User: The target is DDW89_05570, a UPF0102 protein from Gammaproteobacteria. Its site mixes positively charged arginines with leucines and tyrosines, so a binder has to cover greasy surface while accommodating charge. How does this 90-residue minibinder manage?

Target: MSGSGAQAEDIALEHLLGRGLQLITRNYRCRGGEIDLIMSDKQILVFIEVRHRTRTDFGTPEATVSHSKRRRLVLAARTYLYTHLMYAARPMRFDVLAIQGPLLERRIRWVQNAFASDE

Starting binder: EELELNGIKFRKEKDGYYPEGYIVIDPSEEEPNDKEAIKRLIKQLPKDLRELKAKEAIILITNNKELLEFVKKELEKEGIKYIVLPELLQ

Co-folded model of the target and the binder:
């Protein structure tokens, strides 16, 4: 709805494109959840959670993904594969793209394999 | 607005209609498919259906008959009930 969440996703996408990843789709939604960005890193299918925090003085580091969110991301990723069987053999990875601070003065942290694929 | 076929309600999304309460499997891709990888993926379906509290019926949408029959066989091996949408529309 608001533009600030969309702006954070655009920043994340531009960053990852600049790092050599290719976009497959964005804002994938299914009954089990939502994936912000689905990209490829060569042969690897990368499912990316984008996070934006303006403040840095509270709580868990921005790259940590709760157990329940991990389960929903994995379920959403498999749901995507059920409808795109040509990707069934690809290795998969779950990344977090964390953006800290105001969007004009942001710092970006890309955490690859933010949680294990054996979950 | 709302579409219903054989008692299955479809939710309108930006890119089409999707059946509520089901996991959709779409074997319609033209590219070569790794059948062993697809088998491994289908073995995850009972867990995913339980997680979603979804019905055990899977809707298959495809014009690729060979791949469709392969997927149907694998679903039957896992005891997963399914509905094939193209057949319903005919």
């Amino acid at each position: 709805m608001s533009g600030s969440g969309a702006q954070a996703e655009d920043i994340a996408l531009e960053h990852l494109l600049g790092r050599g990843l290719q976009l497959i789709t964005r804002n994938y939604r299914c009954r089990g959840g939502e994936i912000d960005l689905i990209m490829s890193d060569k042969q690897i299918l990368v499912f990316i959670e984008v996070r934006h925090r303006t403040r840095t003085d509270f709580g868990t580091p921005e790259a940590t993904v709760s157990h329940s969110k991990r389960r929903r991301l994995v379920l959403a990723a498999r749901t995507y594969l059920y409808t795109h069987l040509m990707y069934a053999a690809r290795p998969m990875r779950f990344d977090v793209l964390a953006i800290q601070g105001p969007l004009l003065e942001r710092r970006i942290r890309w955490v690859q394999n933010a949680f294990a694929s054996d979950e | 607005e709302e579409l219903e076929l054989n008692g299955i309600k479809f939710r309108k999304e930006k890119d089409g209609y999707y059946p509520e309460g089901y996991i959709v499997i779409d074997p319609s891709e033209e590219e070569p498919n790794d059948k062993e990888a697809i088998k491994r993926l289908i073995k995850q379906l009972p867990k995913d259906l339980r997680e979603l509290k979804a019905k055990e019926a899977i809707i298959l949408i495809t014009n690729n008959k060979e791949l469709l029959e392969f997927v149907k066989k694998e679903l039957e091996k896992e005891g997963i009930k399914y509905i094939v949408l193209p057949e319903l529309l005919q």

Expert: Its first helix lies against the target's L75, R78, L81 and Y82, while a strand and loop meet target Y82 and T83. The structures and binding effects here may be plausible, but all are computed and none is measured. Each round changes the binder and compares it with the incumbent, the best design so far.

User: Binder L45, in the first helix, rests on target Y82 and hydrogen-bonds to it through its backbone. Indicate whether L45D raises, lowers or preserves predicted binding.

Expert: Lowers it sharply, and no reliable bound structure emerges. Aspartate probably takes away the tyrosine's nonpolar cover and puts a charge where water is scarce.

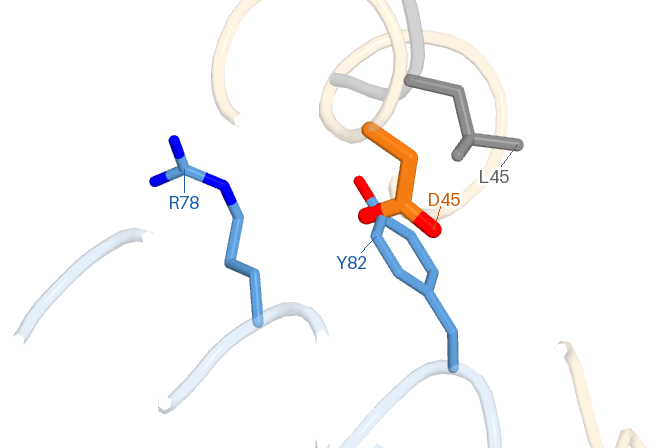
L45D overlaid on the earlier pose near target R78 and Y82, with the old side chain gray, the new one orange and target residues blue. Each close-up shows one of several predicted models, with close polar atoms joined by dashes; the text follows the consensus of the predictions, so the two can differ.

User: Consider L41I with Q44E. In the same helix, L41 touches target R78, L81 and Y82, and Q44 touches R78. What happens to predicted binding?

Expert: It falls steeply, leaving the pose uncertain. Glutamate might seem suited to an arginine, and isoleucine's branching may fit poorly, but the two effects cannot be separated.

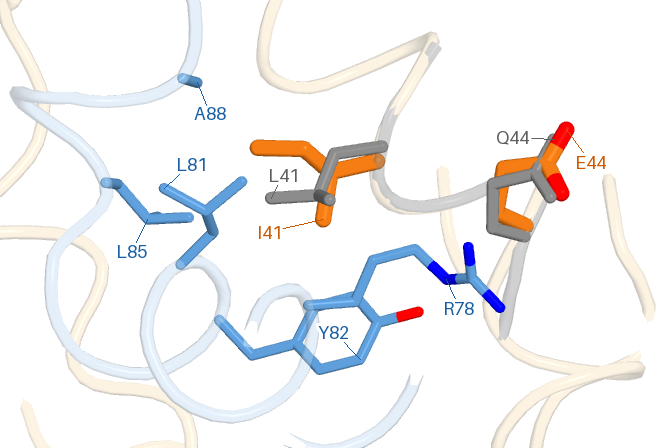
L41I and Q44E overlaid on the earlier pose near target R78, L81 and Y82.

User: L52, farther along the helix, lies against target R31 and L75. Would a variant with L41V and L52F bind more weakly or more strongly?

Expert: Much more weakly, the prediction says, with no dependable placement. Valine may leave a gap, or phenylalanine may crowd its neighbours.

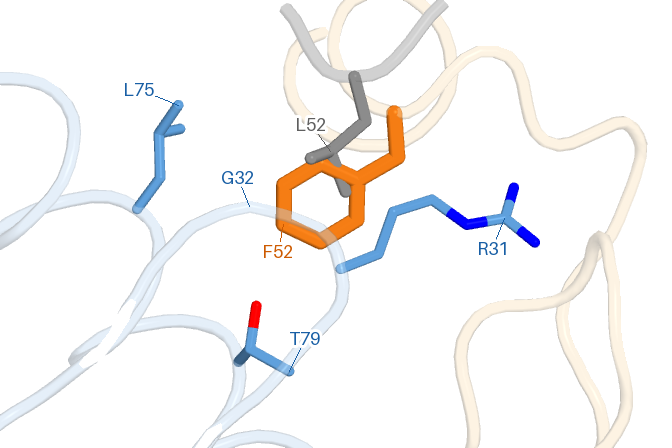
L52F near target R31, G32, L75 and T79.

User: Loop residue G21 only grazes target R31, which L52 also contacts. Indicate the predicted effect of G21P with L52Q.

Expert: Binding drops heavily, and the docking is unresolved. Proline restricts the backbone and glutamine makes a greasy contact polar, so either could be responsible.

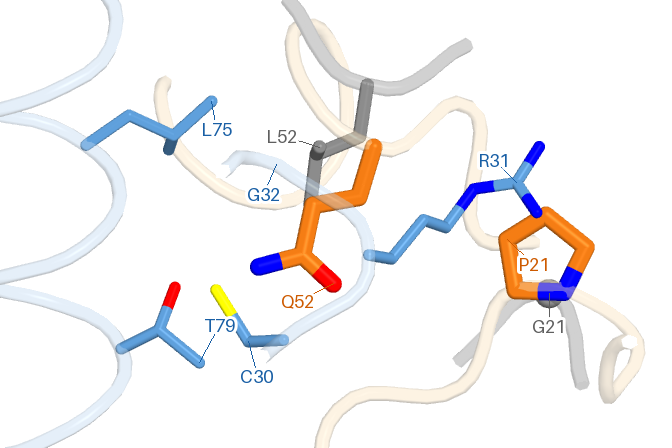
G21P and L52Q overlaid on the earlier pose near target C30, R31 and L75.

User: Consider I38Q with D48E, both in the first helix. I38 contacts target L85. D48 touches target L75, salt-bridges to R78 and hydrogen-bonds to Y82. Does the pair raise, lower or preserve binding?

Expert: Lowers it greatly in the prediction, with no trustworthy pose. Glutamate keeps the charge but may overreach its partners, while glutamine is a poor match for a leucine. Neither is tested alone.

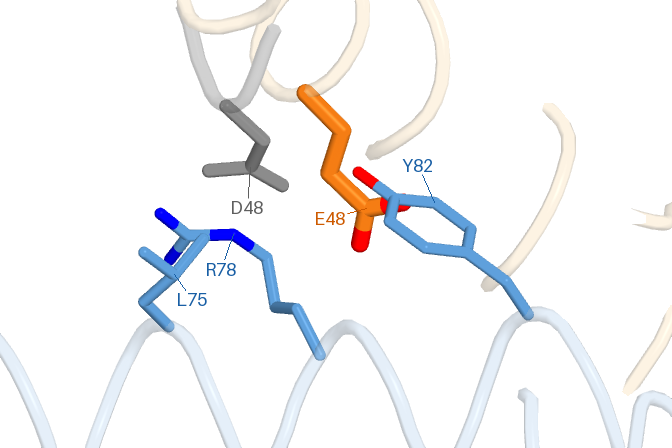
D48E overlaid on the earlier pose near target L75, R78 and Y82.

User: Loop residue D26 forms a backbone-to-backbone hydrogen bond with target Y82 and touches T83. Would D26N bind more weakly or more strongly?

Expert: More strongly, by prediction, so it becomes the incumbent. Both contacts persist, and so they do not explain the gain. A neutral amide may be easier than a carboxylate to shield from water.

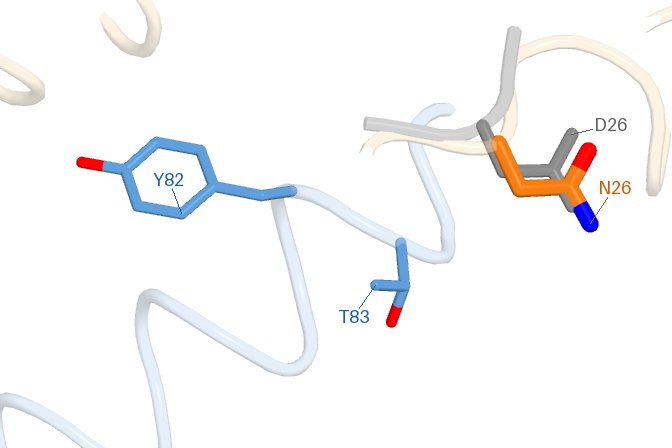
D26N beside target Y82 and T83.

User: With N26 in place, L45 still sits on target Y82. Indicate how L45D affects predicted binding now.

Expert: It again lowers it severely, with no convincing complex. Two backgrounds now suggest that this position needs nonpolar contact with the tyrosine.

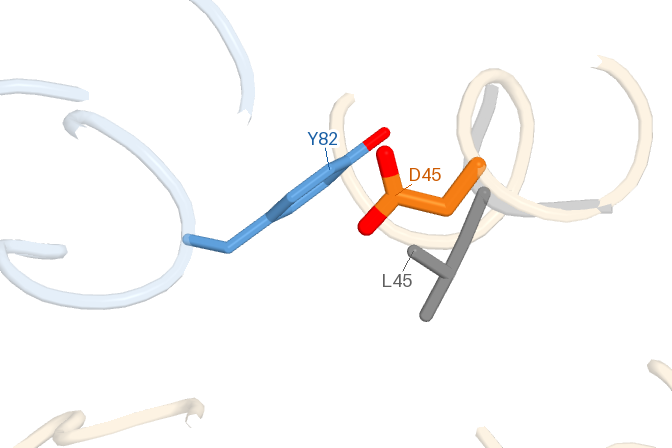
L45D overlaid on the earlier pose beside target Y82.

User: Consider P27E with L41F. Loop residue P27 brushes target L85, and L41 here contacts L81 and Y82. What is predicted?

Expert: Much weaker binding. E27 skims target T83 and L85, while F41 keeps its partners, reaches A88 and adds a backbone hydrogen bond to Y82. The extra contacts do not account for the loss, which could come from the ring's bulk or the new charge.

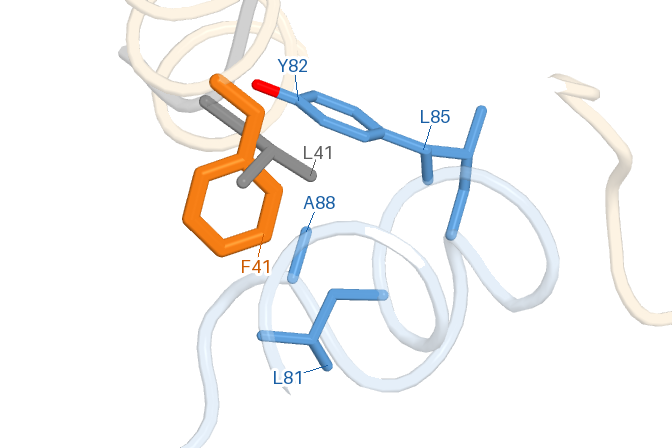
L41F among target L81, Y82, L85 and A88.

User: A37, in the first helix, nestles against target A88 and A89. Would A37Q bind more weakly or more strongly?

Expert: More weakly, most likely. Glutamine is modelled touching both alanines still, but so close an approach probably suits a small nonpolar side chain.

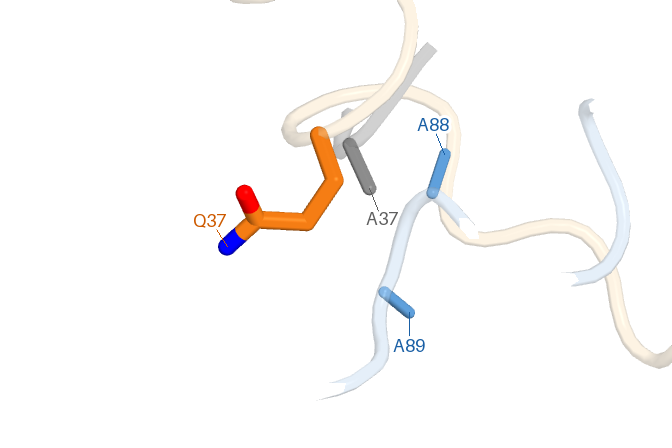
A37Q beside target A88 and A89.

User: Indicate what L41K alone does to predicted binding, given L41's contacts with target L81 and Y82.

Expert: Lowers it drastically, and the binder finds no settled position. Lysine presumably brings an unwelcome charge into a greasy patch close to target R78.

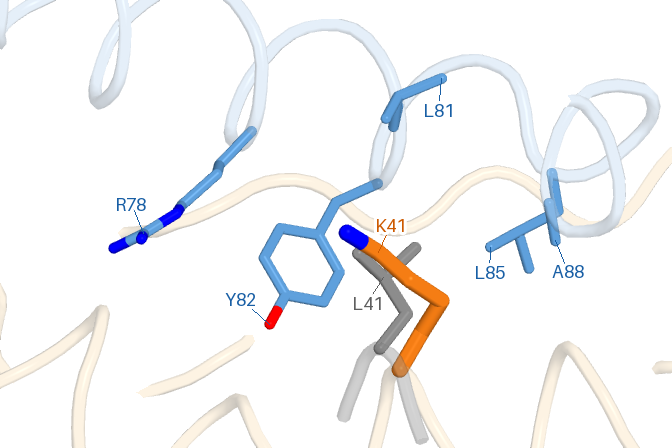
L41K overlaid near target R78, L81 and Y82.

User: Consider E13R with E29L, both in loops. E13 just reaches target R29, and binder E29 has no lasting contact in the incumbent. Is binding raised, lowered or preserved?

Expert: Roughly preserved in the prediction, so the incumbent stays. R13 brushes target R29, C30 and R31, and L29 finds no partner. Both seem too peripheral here to matter much.

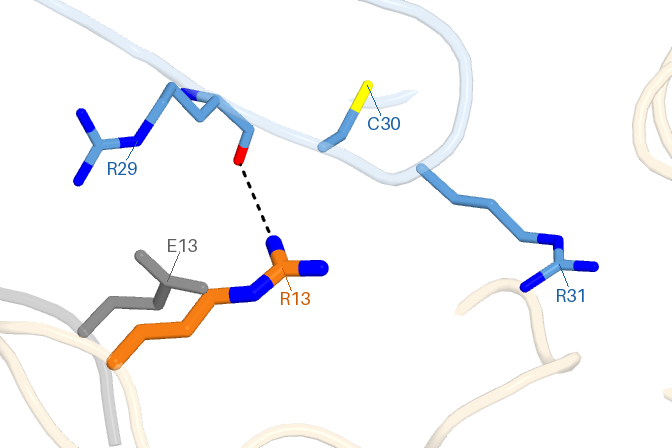
E13R near target R29, C30 and R31.

User: Next to E29, binder E30 lies against target M86. Would E29Q with E30G bind more weakly or more strongly?

Expert: More strongly, as modelled, and both changes carry forward. Q29 lightly touches M86, G30 has no stable contact, and binder I25 loses its contact with target L85. That hardly explains the gain, though shedding negative charge or loosening the loop might.

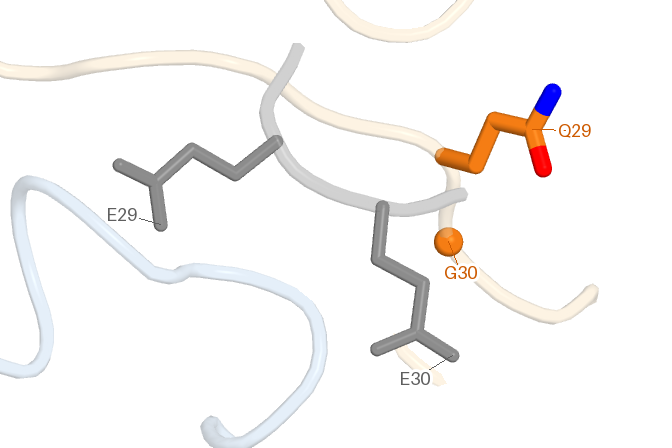
E29Q and E30G, with the old binder overlaid on the new pose and no target residue close enough to draw.

User: Strand residue V24 rests on target T83. Indicate whether V24F raises, lowers or preserves predicted binding.

Expert: Preserves it, more or less, and valine stays. F24 still meets T83, and binder L41 gains a backbone hydrogen bond to target Y82. There appears to be room for a ring but no reward.

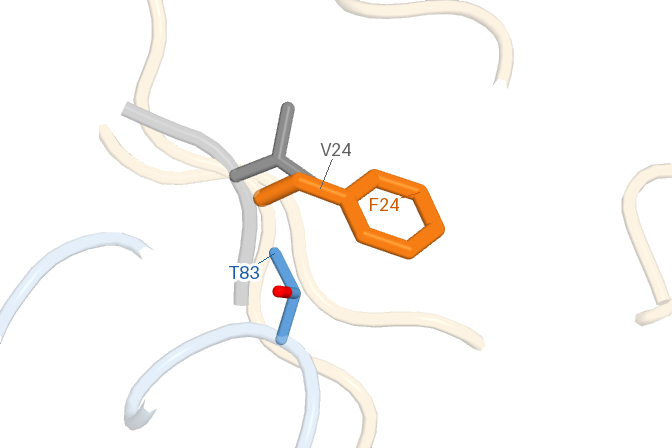
V24F beside target T83.

User: Consider L41Y, where leucine currently touches target R78, L81 and Y82. What is the predicted effect?

Expert: Weaker binding. Tyrosine keeps those partners, adds A88 and hydrogen-bonds to Y82 through its backbone. As with phenylalanine, more contact comes with a poorer result, which suggests that leucine's shape fits better.

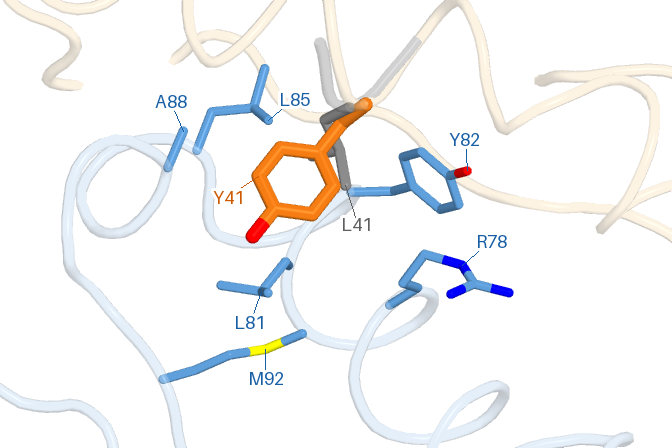
L41Y among target R78, L81, Y82, L85 and A88.

User: Would A37K, replacing the alanine against target A88 and A89, bind more weakly or more strongly?

Expert: More weakly, the modelling indicates. Lysine touches A89 but loses A88. Together with glutamine, it suggests that long polar side chains fit badly here.

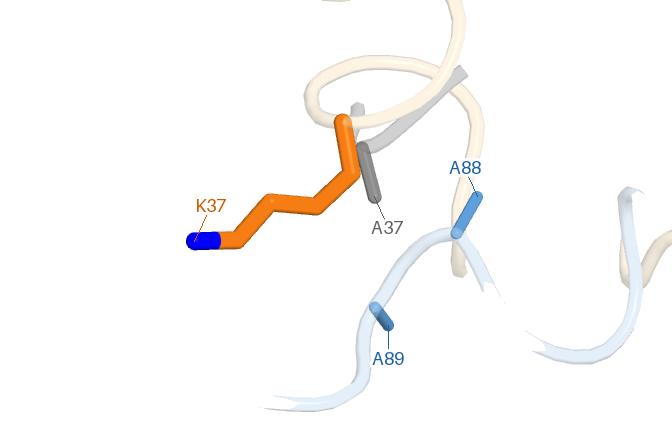
A37K beside target A88 and A89.

User: Indicate the predicted effect of P27L, at the proline that brushes target L85.

Expert: Binding is about the same, and proline is kept. Leucine touches L85 just as lightly, and binder L45 loses its backbone hydrogen bond to target Y82 at no evident cost. Proline's rigidity seems dispensable.

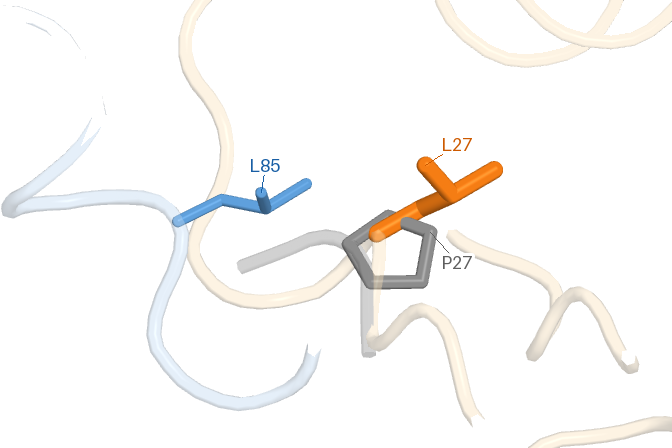
P27L near target L85.

User: Consider N64D, in a loop with no persistent target contact. Does it raise, lower or preserve binding?

Expert: Lowers it, according to the prediction. Aspartate makes no persistent contact either, so the interface offers no explanation. An effect on the binder's own fold is possible.

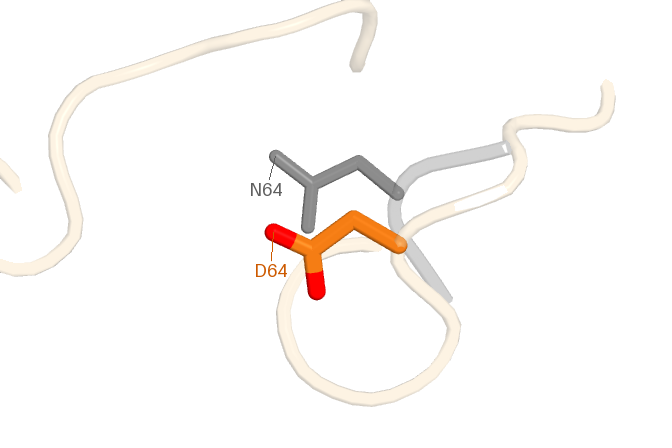
N64D, with no target residue close enough to draw.

User: Neither Y18, in a loop, nor I61, in a strand, steadily touches the target. Would Y18M with I61E bind more weakly or more strongly?

Expert: More strongly, in the prediction, making a new incumbent. M18 settles against target R29, C30 and R31, and binder D15 now meets target Y28, although binder L52 loses a backbone hydrogen bond to R31. Flexible methionine may extend the interface along the arginines' nonpolar stems. E61 stays out of contact, but its contribution cannot be excluded.

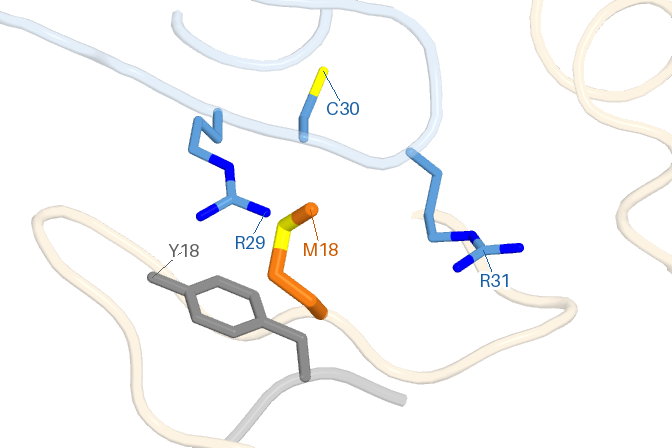
Y18M beside target R29, C30 and R31.

User: Which design is best overall?

Expert: This incumbent, which carries Y18M, D26N, E29Q, E30G and I61E. It is predicted to bind far better than the start, with a confidently modelled interface.

Final binder: EELELNGIKFRKEKDGYMPEGYIVINPSQGEPNDKEAIKRLIKQLPKDLRELKAKEAIILETNNKELLEFVKKELEKEGIKYIVLPELLQ

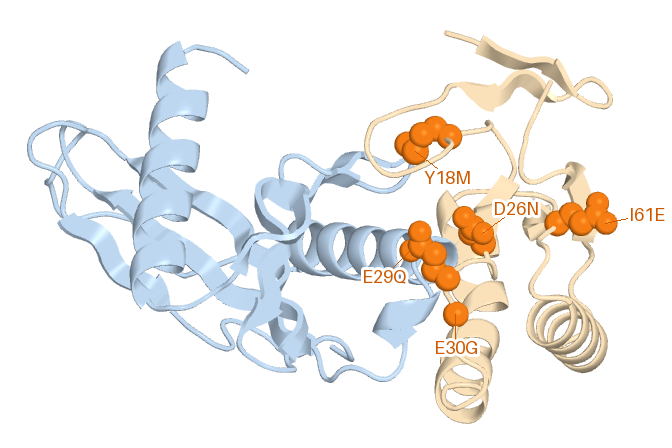
The whole final complex, with the target pale blue, the binder pale orange and side chains that differ from the start as orange spheres.

User: What does this target want from a binder?

Expert: The predictions favor a helix with leucines at 41 and 45 around target Y82, and a small alanine at 37 against target A88 and A89. Binder I38 and L52 add nonpolar contact, while D48 and E51 pair with target R78 and R71. Those four are retained throughout, though none is tested alone.

Beside the helix, the predictions favor neutral asparagine at 26, its backbone bonded to target Y82. They also favor Q29 with G30, and M18 with E61, each supported only as a pair. In the final model M18 lies along target R29 to R31, while binder K14 and D15 hydrogen-bond to target R26 and T25.

Positions 24 and 27 tolerate the nonpolar swaps tried. The changes to avoid are aspartate at 45 or 64, lysine or an aromatic ring at 41, and long polar side chains at 37.